# Antibody loops against a bacterial dihydrolipoamide acyltransferase

The target is a bacterial dihydrolipoamide acyltransferase, possibly a single domain of it: MATEIRIPKLGMSATEMTLVEWMFGDGEEVAKGDVIYTVETDKSTTEIEAQASGTIHPTGEEGKVYKVGDLIGTID

The starting antibody Fv, numbered sequentially along each chain: VH: QVQLVQSGGEVKKPGASVKVSCKASGYTFTRNLISWVRQAPGQGLEWMGWIRTYSGSTKYAQKVQGRVSMTIDTHTSTANMELRSLRSDDTAVYYCAKPGDNGRRTALYDAMGVWGQGTTVTVSS VL: DVVMTQSPLSLPVTLGQPASISCRSSQSLEDELGLTLLSWFQQRPGQSPRRLIYKLSNRDSGVPDRFSGSGSGTDFTLKISRVEAEDVGVYYCMQTLQGTPTFGGGTKVEIK

Co-folded model of the target and the binder:
């Protein structure tokens, strides 16, 4: 039932990126298409949208480097 | 009606501090972004930093890093910017601004869609 | 930091004629999703800035359609198709690519 929030594949060859900032706190309601977090590569900061509507539960830490596919939260 | 209303102008001496307030109304303050921009007399716009009103997370321009603090008060829906160790070249009009509601209240691409009226800070001996 | 360079610094125009303002960035303003993170602002004499354009070419609500933004990569243009008296002021571009906005130096539009 929960939608997983995973670090996305961006661009052609990026395999890691920094989770910069969450736009919502734990237990808040989000709508599909809301910007819910930002990630940073060497070149830019990219805003990532919610893939589902529901209650968000961020678990990824701001400032930490993650690999593509790493679980960083859920939307119930 | 969405509004950002700023505190009144101030005259300060070098070495002092100034605190500019920005009171928000007509929207949900706590899930938003406040940016601060200044403009010296006859000069262009200079970004100073932003603050996320839900988390208190900040980012400051390198030029003012170490001298600036941005805070929020959710009870009064007010953002504050304090600039310390004032110099004469800090004389400027200081603006607060928020996203324009073009879909996302916190999105950086929508930043600075709505502006306060400005607060004149004069630093002179 | 991304440096934004505007030209010209001053642009005298005749009412009813087109005007064009250039903005160049020190690096591409395209993010990993292909969005171009460039905005344009107008500041009329004695007023706060007003945003005209965001994400390269999207007009804000209430902005007349005589204003248009275009460009790609590092080279951007704000066009006013027919200048009106109320368009007098200083125009600024701004980038938000790095989460650290920077403004161009401004272009002053005056009626000659």
């Amino acid at each position: 039932m929960a939608t997983e929030i995973r670090i996305p594949k961006l661009g052609m060859s990026a395999t890691e990126m920094t989770l910069v900032e969450w736009m919502f706190g734990d237990g808040e309601e989000v709508a599909k298409g809301d910007v819910i977090y930002t990630v940073e590569t060497d070149k830019s900061t990219t805003e990532i949208e919610a893939q589902a509507s529901g209650t968000i539960h961020p678990t990824g830490e701001e400032g930490k480097v993650y690999k593509v596919g790493d679980l960083i939260g859920t939307i119930d | 009606q969405v509004q950002l209303v700023q505190s009144g102008g101030e005259v300060k001496k070098p070495g002092a501090s100034v605190k500019v307030s920005c009171k928000a109304s007509g929207y949900t303050f706590t899930r938003n972004l406040i940016s601060w921009v200044r403009q010296a007399p006859g000069q262009g716009l200079e970004w100073m930093g932003w603050i996320r009103t839900y988390s208190g997370s900040t980012k400051y321009a390198q030029k003012v890093q170490g001298r600036v603090s941005m805070t929020i008060d959710t009870h009064t829906s007010t953002a504050n910017m304090e600039l310390r160790s004032l110099r004469s070249d800090d004389t400027a009009v200081y603006y607060c601004a928020k996203p324009g509601d073009n879909g996302r209240r916190t999105a950086l691409y929508d930043a600075m869609g709505v502006w306060g009226q400005g607060t004149t800070v004069t630093v002179s001996s | 930091d991304v440096v934004m360079t505007q030209s010209p610094l001053s642009l005298p125009v005749t009412l009813g004629q087109p005007a064009s303002i250039s903005c160049r960035s020190s690096q591409s303003l395209e993010d990993e999703l292909g969005l171009t993170l460039l905005s344009w602002f107008q500041q009329r004499p004695g007023q706060s800035p007003r945003r005209l354009i965001y994400k390269l070419s999207n007009r804000d609500s209430g902005v007349p359609d005589r204003f248009s933004g275009s460009g790609s990569g590092t080279d951007f243009t704000l066009k006013i198709s027919r200048v009106e008296a109320e368009d007098v002021g200083v125009y600024y571009c701004m980038q938000t690519l790095q989460g650290t906005p920077t403004f161009g130096g401004g272009t002053k539009v005056e009626i000659k």

Every structure here is computed, and every verdict on binding comes from those predictions, not from measurement.

## The heavy chain and the target's glutamates

We begin with glycine in place of heavy Arg52 and aspartate in place of heavy Tyr109. The arginine forms a salt bridge with target Glu21 and lies against Met23, while the tyrosine rests on target Glu47. The design ranks worse, and we keep the starting sequence as parent. No reliable pose emerges. Losing a charge pair and putting an acid near an acid could each be responsible.

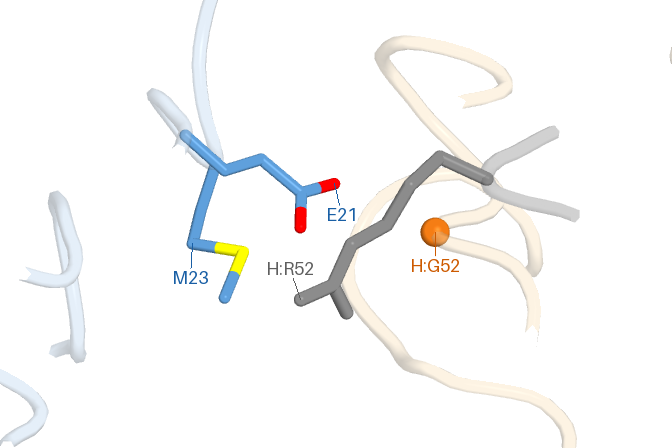
Glycine in place of heavy Arg52 near target Glu21 and Met23, with the old side chain gray, the new residue orange and target residues blue. The close-ups each come from a single predicted structure, whose polar contacts are dashed; the description keeps to bonds found in a majority of the models.

Now take glycine in place of heavy Thr106, which grazes target Met23, and phenylalanine in place of heavy Ala107, which grazes target Glu47. Predicted affinity is higher, and this becomes the parent sequence. The Phe107 backbone hydrogen-bonds to Glu47, and heavy Arg104 pairs its backbone with that of target Val35, although heavy Arg31 loses its salt bridge to target Glu28. Perhaps glycine's flexibility lets the loop settle differently.

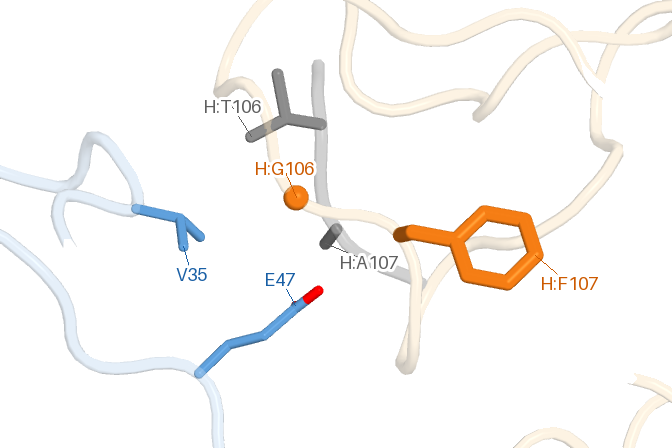
Glycine in place of heavy Thr106 and phenylalanine in place of heavy Ala107 near target Val35 and Glu47, with the old binder laid onto the new pose.

Those backbone bonds belong to the next two sites, with histidine in place of heavy Arg104 and asparagine in place of heavy Phe107. The pair is expected to hurt, so we drop it. Histidine lies against target Gly33 and Asp34, and asparagine against Val35 and Glu47. Both hydrogen bonds are gone, which probably outweighs the added packing.

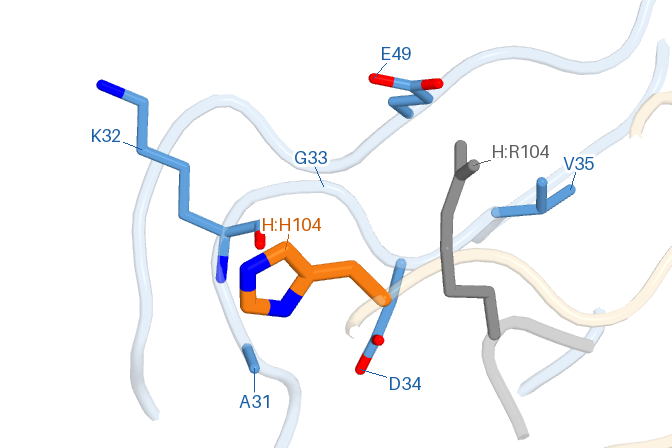
Histidine in place of heavy Arg104 near target Gly33, Asp34 and Val35.

Consider proline in place of heavy Gly106, which brushes target Val35 and Glu47, with methionine in place of light Leu97, which sits against target Ser44. This ranks worse than the parent sequence. Proline meets target Glu47 and Glu49, but methionine only skims Lys43 and Ser44. A stiffer heavy loop or a looser light-chain fit could explain it.

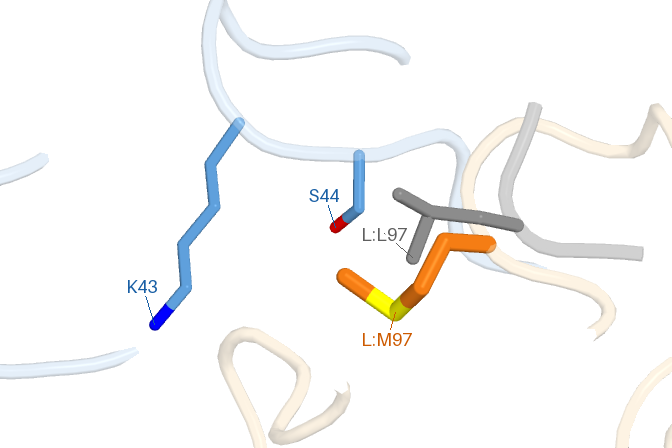
Methionine in place of light Leu97 near target Lys43 and Ser44.

## Around target Met23 and Leu10

Next comes phenylalanine in place of heavy Tyr54, which rests on target Met23, and leucine in place of light Glu32. That glutamate touches target Leu10, Thr41 and Lys43, hydrogen-bonding to Thr41 and, through its backbone, to Ser44. The design ranks better, and we carry both mutations forward. Phenylalanine stays on Met23. Leucine packs against Leu10 and Thr41 and gains a backbone hydrogen bond with target Gly11. A nonpolar side chain plausibly suits this patch better than a charge that must shed water.

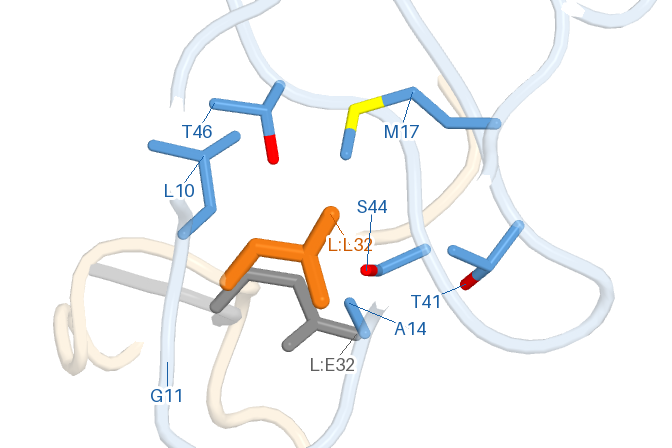
Leucine in place of light Glu32 near target Leu10, Gly11, Met17 and Thr41.

What about tryptophan in place of heavy Phe54, on target Met23, and tyrosine in place of heavy Arg105? This arginine lies against target Met23 and Phe24, hydrogen-bonds to the Met23 backbone and forms a salt bridge with Glu28. Predicted affinity falls, and the parent stands. Tryptophan still meets Met23, while tyrosine touches Phe24 and Asp34 without either polar bond. Heavy Arg31 takes over those bonds, apparently without making up the difference.

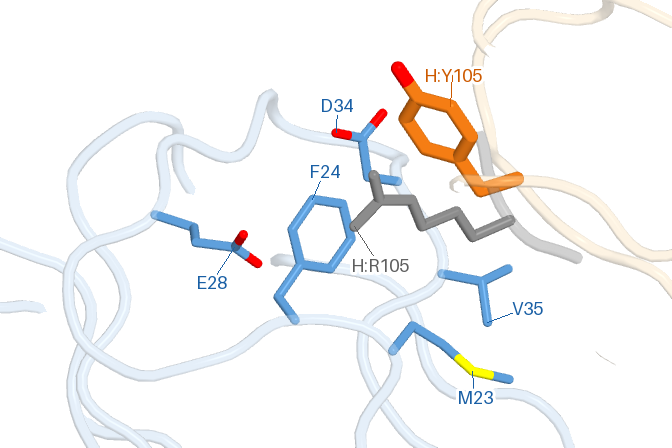
Tyrosine in place of heavy Arg105 near target Met23, Phe24, Glu28 and Asp34.

We return to aspartate in place of heavy Tyr109, which rests on target Glu47, now with isoleucine in place of light Leu37, which has no stable contact. The design ranks worse and is set aside. Isoleucine makes no stable contact either, but aspartate sits close to Glu47, so repulsion is the likely cost.

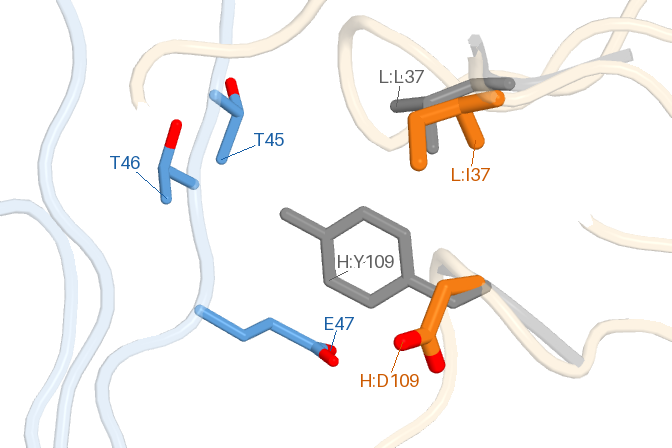
Aspartate in place of heavy Tyr109 and isoleucine in place of light Leu37 near target Thr45, Thr46 and Glu47.

Two starting residues come back: tyrosine in place of heavy Phe54, on target Met23, and threonine in place of heavy Gly106, which brushes target Val35 and Glu47. Together they are expected to hurt, and neither stays. Tyrosine keeps the Met23 contact and threonine hydrogen-bonds to Glu47, yet heavy Arg105 stops packing against Met23. A new hydrogen bond may not repay a disturbance elsewhere in the loop.

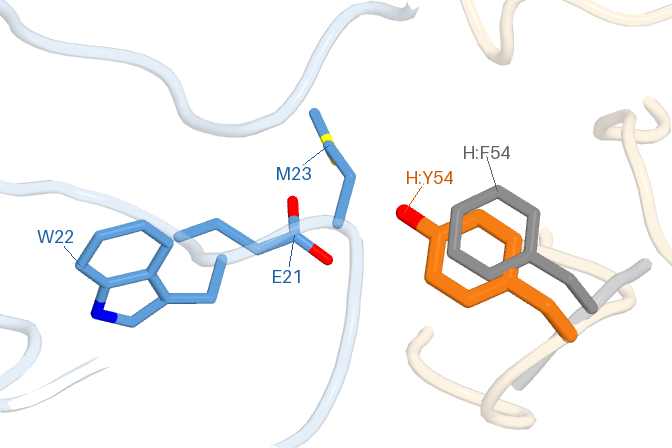
Tyrosine in place of heavy Phe54 near target Glu21, Trp22 and Met23.

Now we have phenylalanine in place of heavy Ser57, which just reaches target Glu21, and alanine in place of light Leu33, which packs against target Leu10 and Thr46. Predicted affinity is far lower than the parent's. Phenylalanine adds no substantial contact, and alanine scarcely reaches either of leucine's partners. The lost nonpolar packing is the likeliest cause.

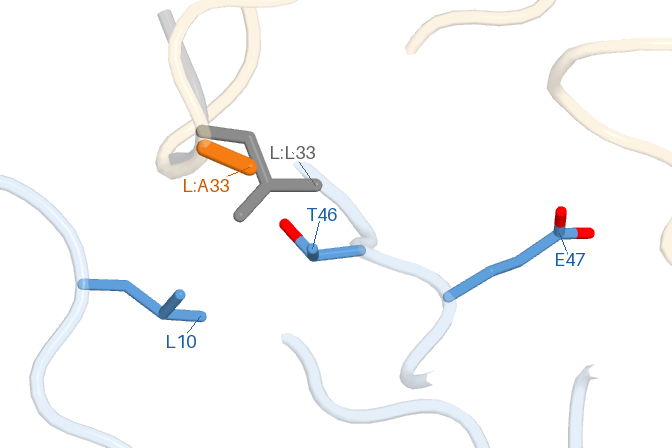
Alanine in place of light Leu33 near target Leu10 and Thr46.

Another design puts tyrosine in place of heavy Arg52, the salt-bridge partner of target Glu21, and isoleucine in place of heavy Arg104, whose backbone bonds to target Val35. It ranks far worse, and we discard it. There is no dependable pose to inspect, but removing two positive charges facing an acidic surface is a reasonable suspect.

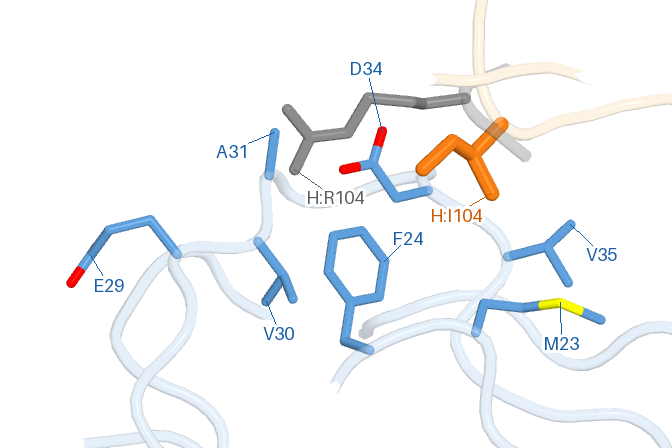
Isoleucine in place of heavy Arg104 near target Phe24, Asp34 and Val35.

## The Ser44 to Glu47 strand and the rim

Here we have glutamate in place of heavy Gly103, which has no stable contact, and isoleucine in place of light Leu97, which packs on target Ser44 and pairs backbones with Thr45. The mutations are expected to help, giving a new parent sequence. Glutamate makes no lasting contact, isoleucine keeps both of leucine's interactions, and light Leu32 now reaches target Met17. Isoleucine's preference for extended backbones might matter, but the contacts do not settle it.

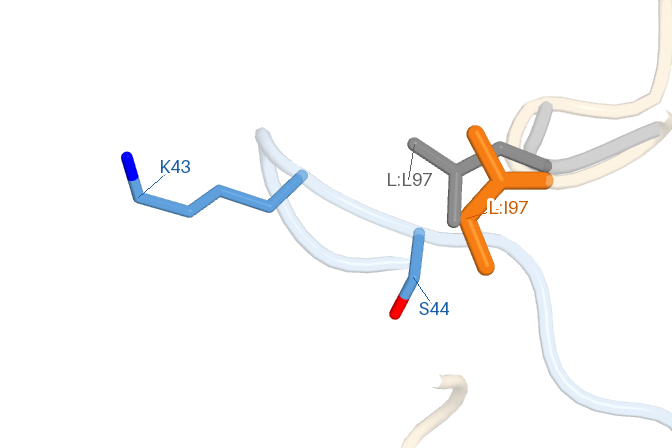
Isoleucine in place of light Leu97 near target Lys43 and Ser44.

Then comes glycine in place of heavy Tyr109, now resting on target Val35 and Glu47, with isoleucine in place of light Leu35, which has no steady partner. This ranks better and becomes the parent. Glycine only brushes Glu47, and isoleucine finds no partner, so contacts do not explain the gain. The ring appears dispensable, which suggests that aspartate's trouble here was its charge.

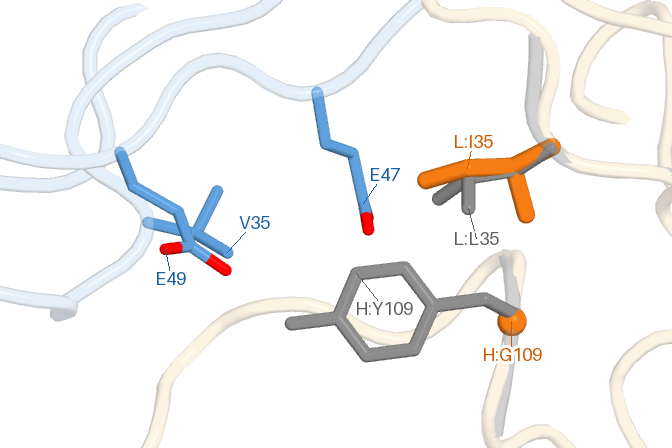
Glycine in place of heavy Tyr109 and isoleucine in place of light Leu35 near target Val35, Glu47 and Glu49.

At the rim we put asparagine in place of heavy Arg31, which now only skims target Asp34, and leucine in place of light Thr100, which has no stable contact. Predicted affinity is about the same, and we keep the parent. Neither new residue holds a contact, so these sites probably contribute little in this pose.

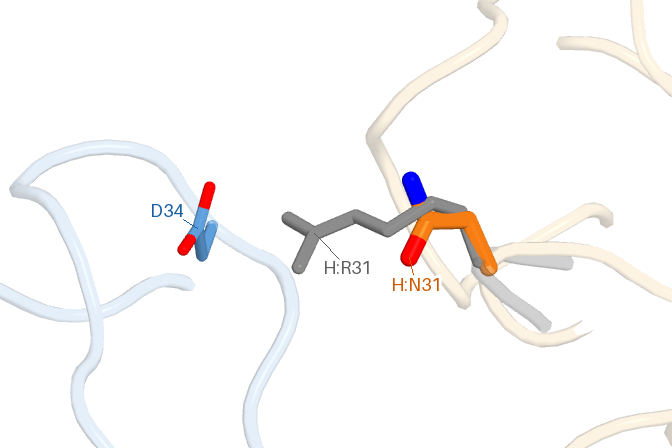
Asparagine in place of heavy Arg31 near target Asp34.

## Across the interface, from Glu21 to Thr46

We revisit glycine in place of heavy Arg52, still against target Glu21 and Met23, this time with glutamine in place of light Leu37, which grazes target Thr45. The design ranks far worse, leaving the parent unchanged. Neither replacement keeps a contact. Every design that removes Arg52 has fallen behind, which points to its salt bridge and packing, though it is never mutated alone.

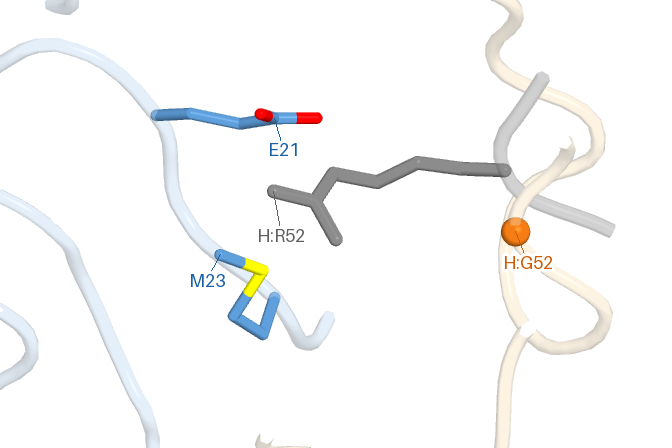
Glycine in place of heavy Arg52 near target Glu21 and Met23.

Now take glutamate in place of light Leu32 and leucine in place of light Ile97. Leu32 packs against target Leu10, Met17, Thr41 and Thr46, with backbone hydrogen bonds to Gly11 and Thr46, while Ile97 engages target Ser44 and Thr45. Predicted affinity drops sharply, and we reject both reversions. Position 97 keeps its contacts. Glutamate hydrogen-bonds to Thr41 but gives up Met17, Thr46 and Gly11, making position 32 the likelier source of the loss.

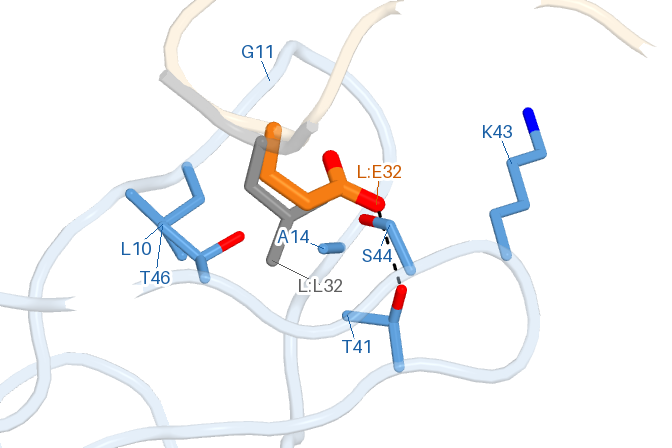
Glutamate in place of light Leu32 near target Leu10, Gly11, Thr41 and Thr46.

Next is asparagine in place of heavy Leu108 and phenylalanine in place of light Asp31. The leucine packs against target Thr45 and Glu47, its backbone bonding to Glu47, and the aspartate touches target Thr46. This is expected to hurt badly, so the parent remains. No trustworthy pose forms. Lost nonpolar packing or crowding by the new ring might be responsible.

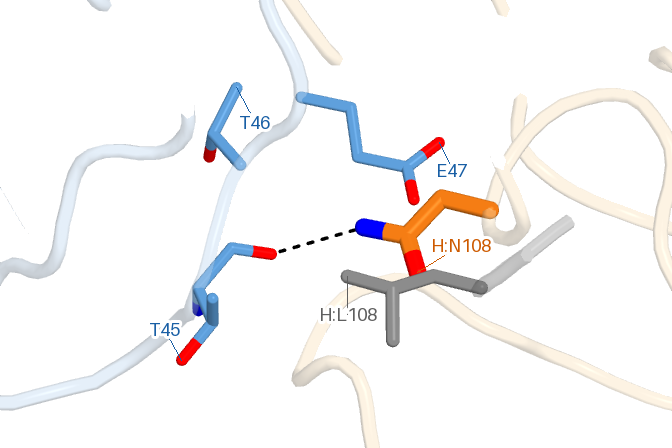
Asparagine in place of heavy Leu108 near target Thr45, Thr46 and Glu47.

We also try leucine in place of heavy Phe54, on target Met23, with alanine in place of heavy Leu108, on target Thr45 and Glu47. It ranks worse than the parent sequence. Leucine leaves Met23 and only grazes target Glu28. Alanine keeps its contact and backbone bond with Glu47 but loses Thr45. Both sites seem to need enough bulk to reach their partners.

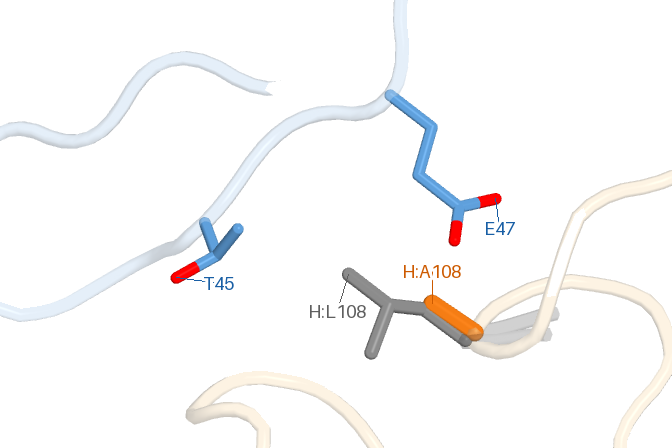
Alanine in place of heavy Leu108 near target Thr45 and Glu47.

## The whole interface

The best design carries heavy Phe54, Glu103, Gly106, Phe107 and Gly109 with light Leu32, Ile35 and Ile97. It ranks far better than the start, and its predicted interface is confident.

Its sequence: VH: QVQLVQSGGEVKKPGASVKVSCKASGYTFTRNLISWVRQAPGQGLEWMGWIRTFSGSTKYAQKVQGRVSMTIDTHTSTANMELRSLRSDDTAVYYCAKPGDNERRGFLGDAMGVWGQGTTVTVSS VL: DVVMTQSPLSLPVTLGQPASISCRSSQSLEDLLGITLLSWFQQRPGQSPRRLIYKLSNRDSGVPDRFSGSGSGTDFTLKISRVEAEDVGVYYCMQTIQGTPTFGGGTKVEIK

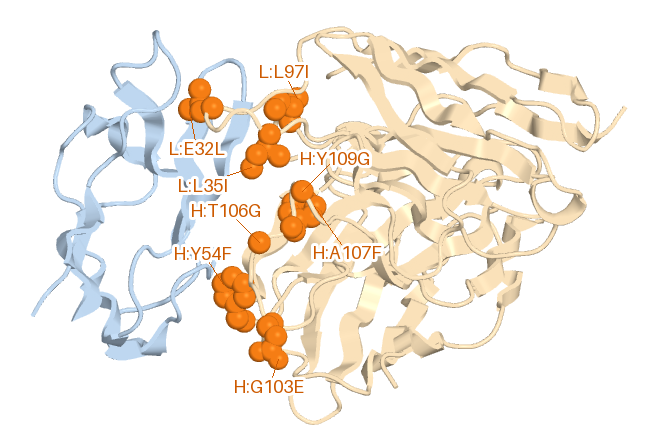
The final complex, with the target pale blue, the binder pale orange and side chains that differ from the start as orange spheres.

Because the mutations come in pairs, each residue's credit is an inference. The predictions favor arginines at heavy 52, 104 and 105, paired with target Glu21, Glu49 and Glu28 respectively, and phenylalanine at heavy 54 on target Met23. On the light chain, they favor leucines at 32 and 33 over the target patch around Leu10 and Thr46.

Along the target strand from Ser44 to Glu47, they favor backbone hydrogen bonds from nonpolar residues: light Ile97 to Thr45, and heavy Phe107 and Leu108 to Glu47. Glycine suits heavy 106 and 109. They disfavor removing those arginines, shrinking light Leu33 or heavy Leu108, and placing an acid at light 32 or at heavy 109 beside target Glu47.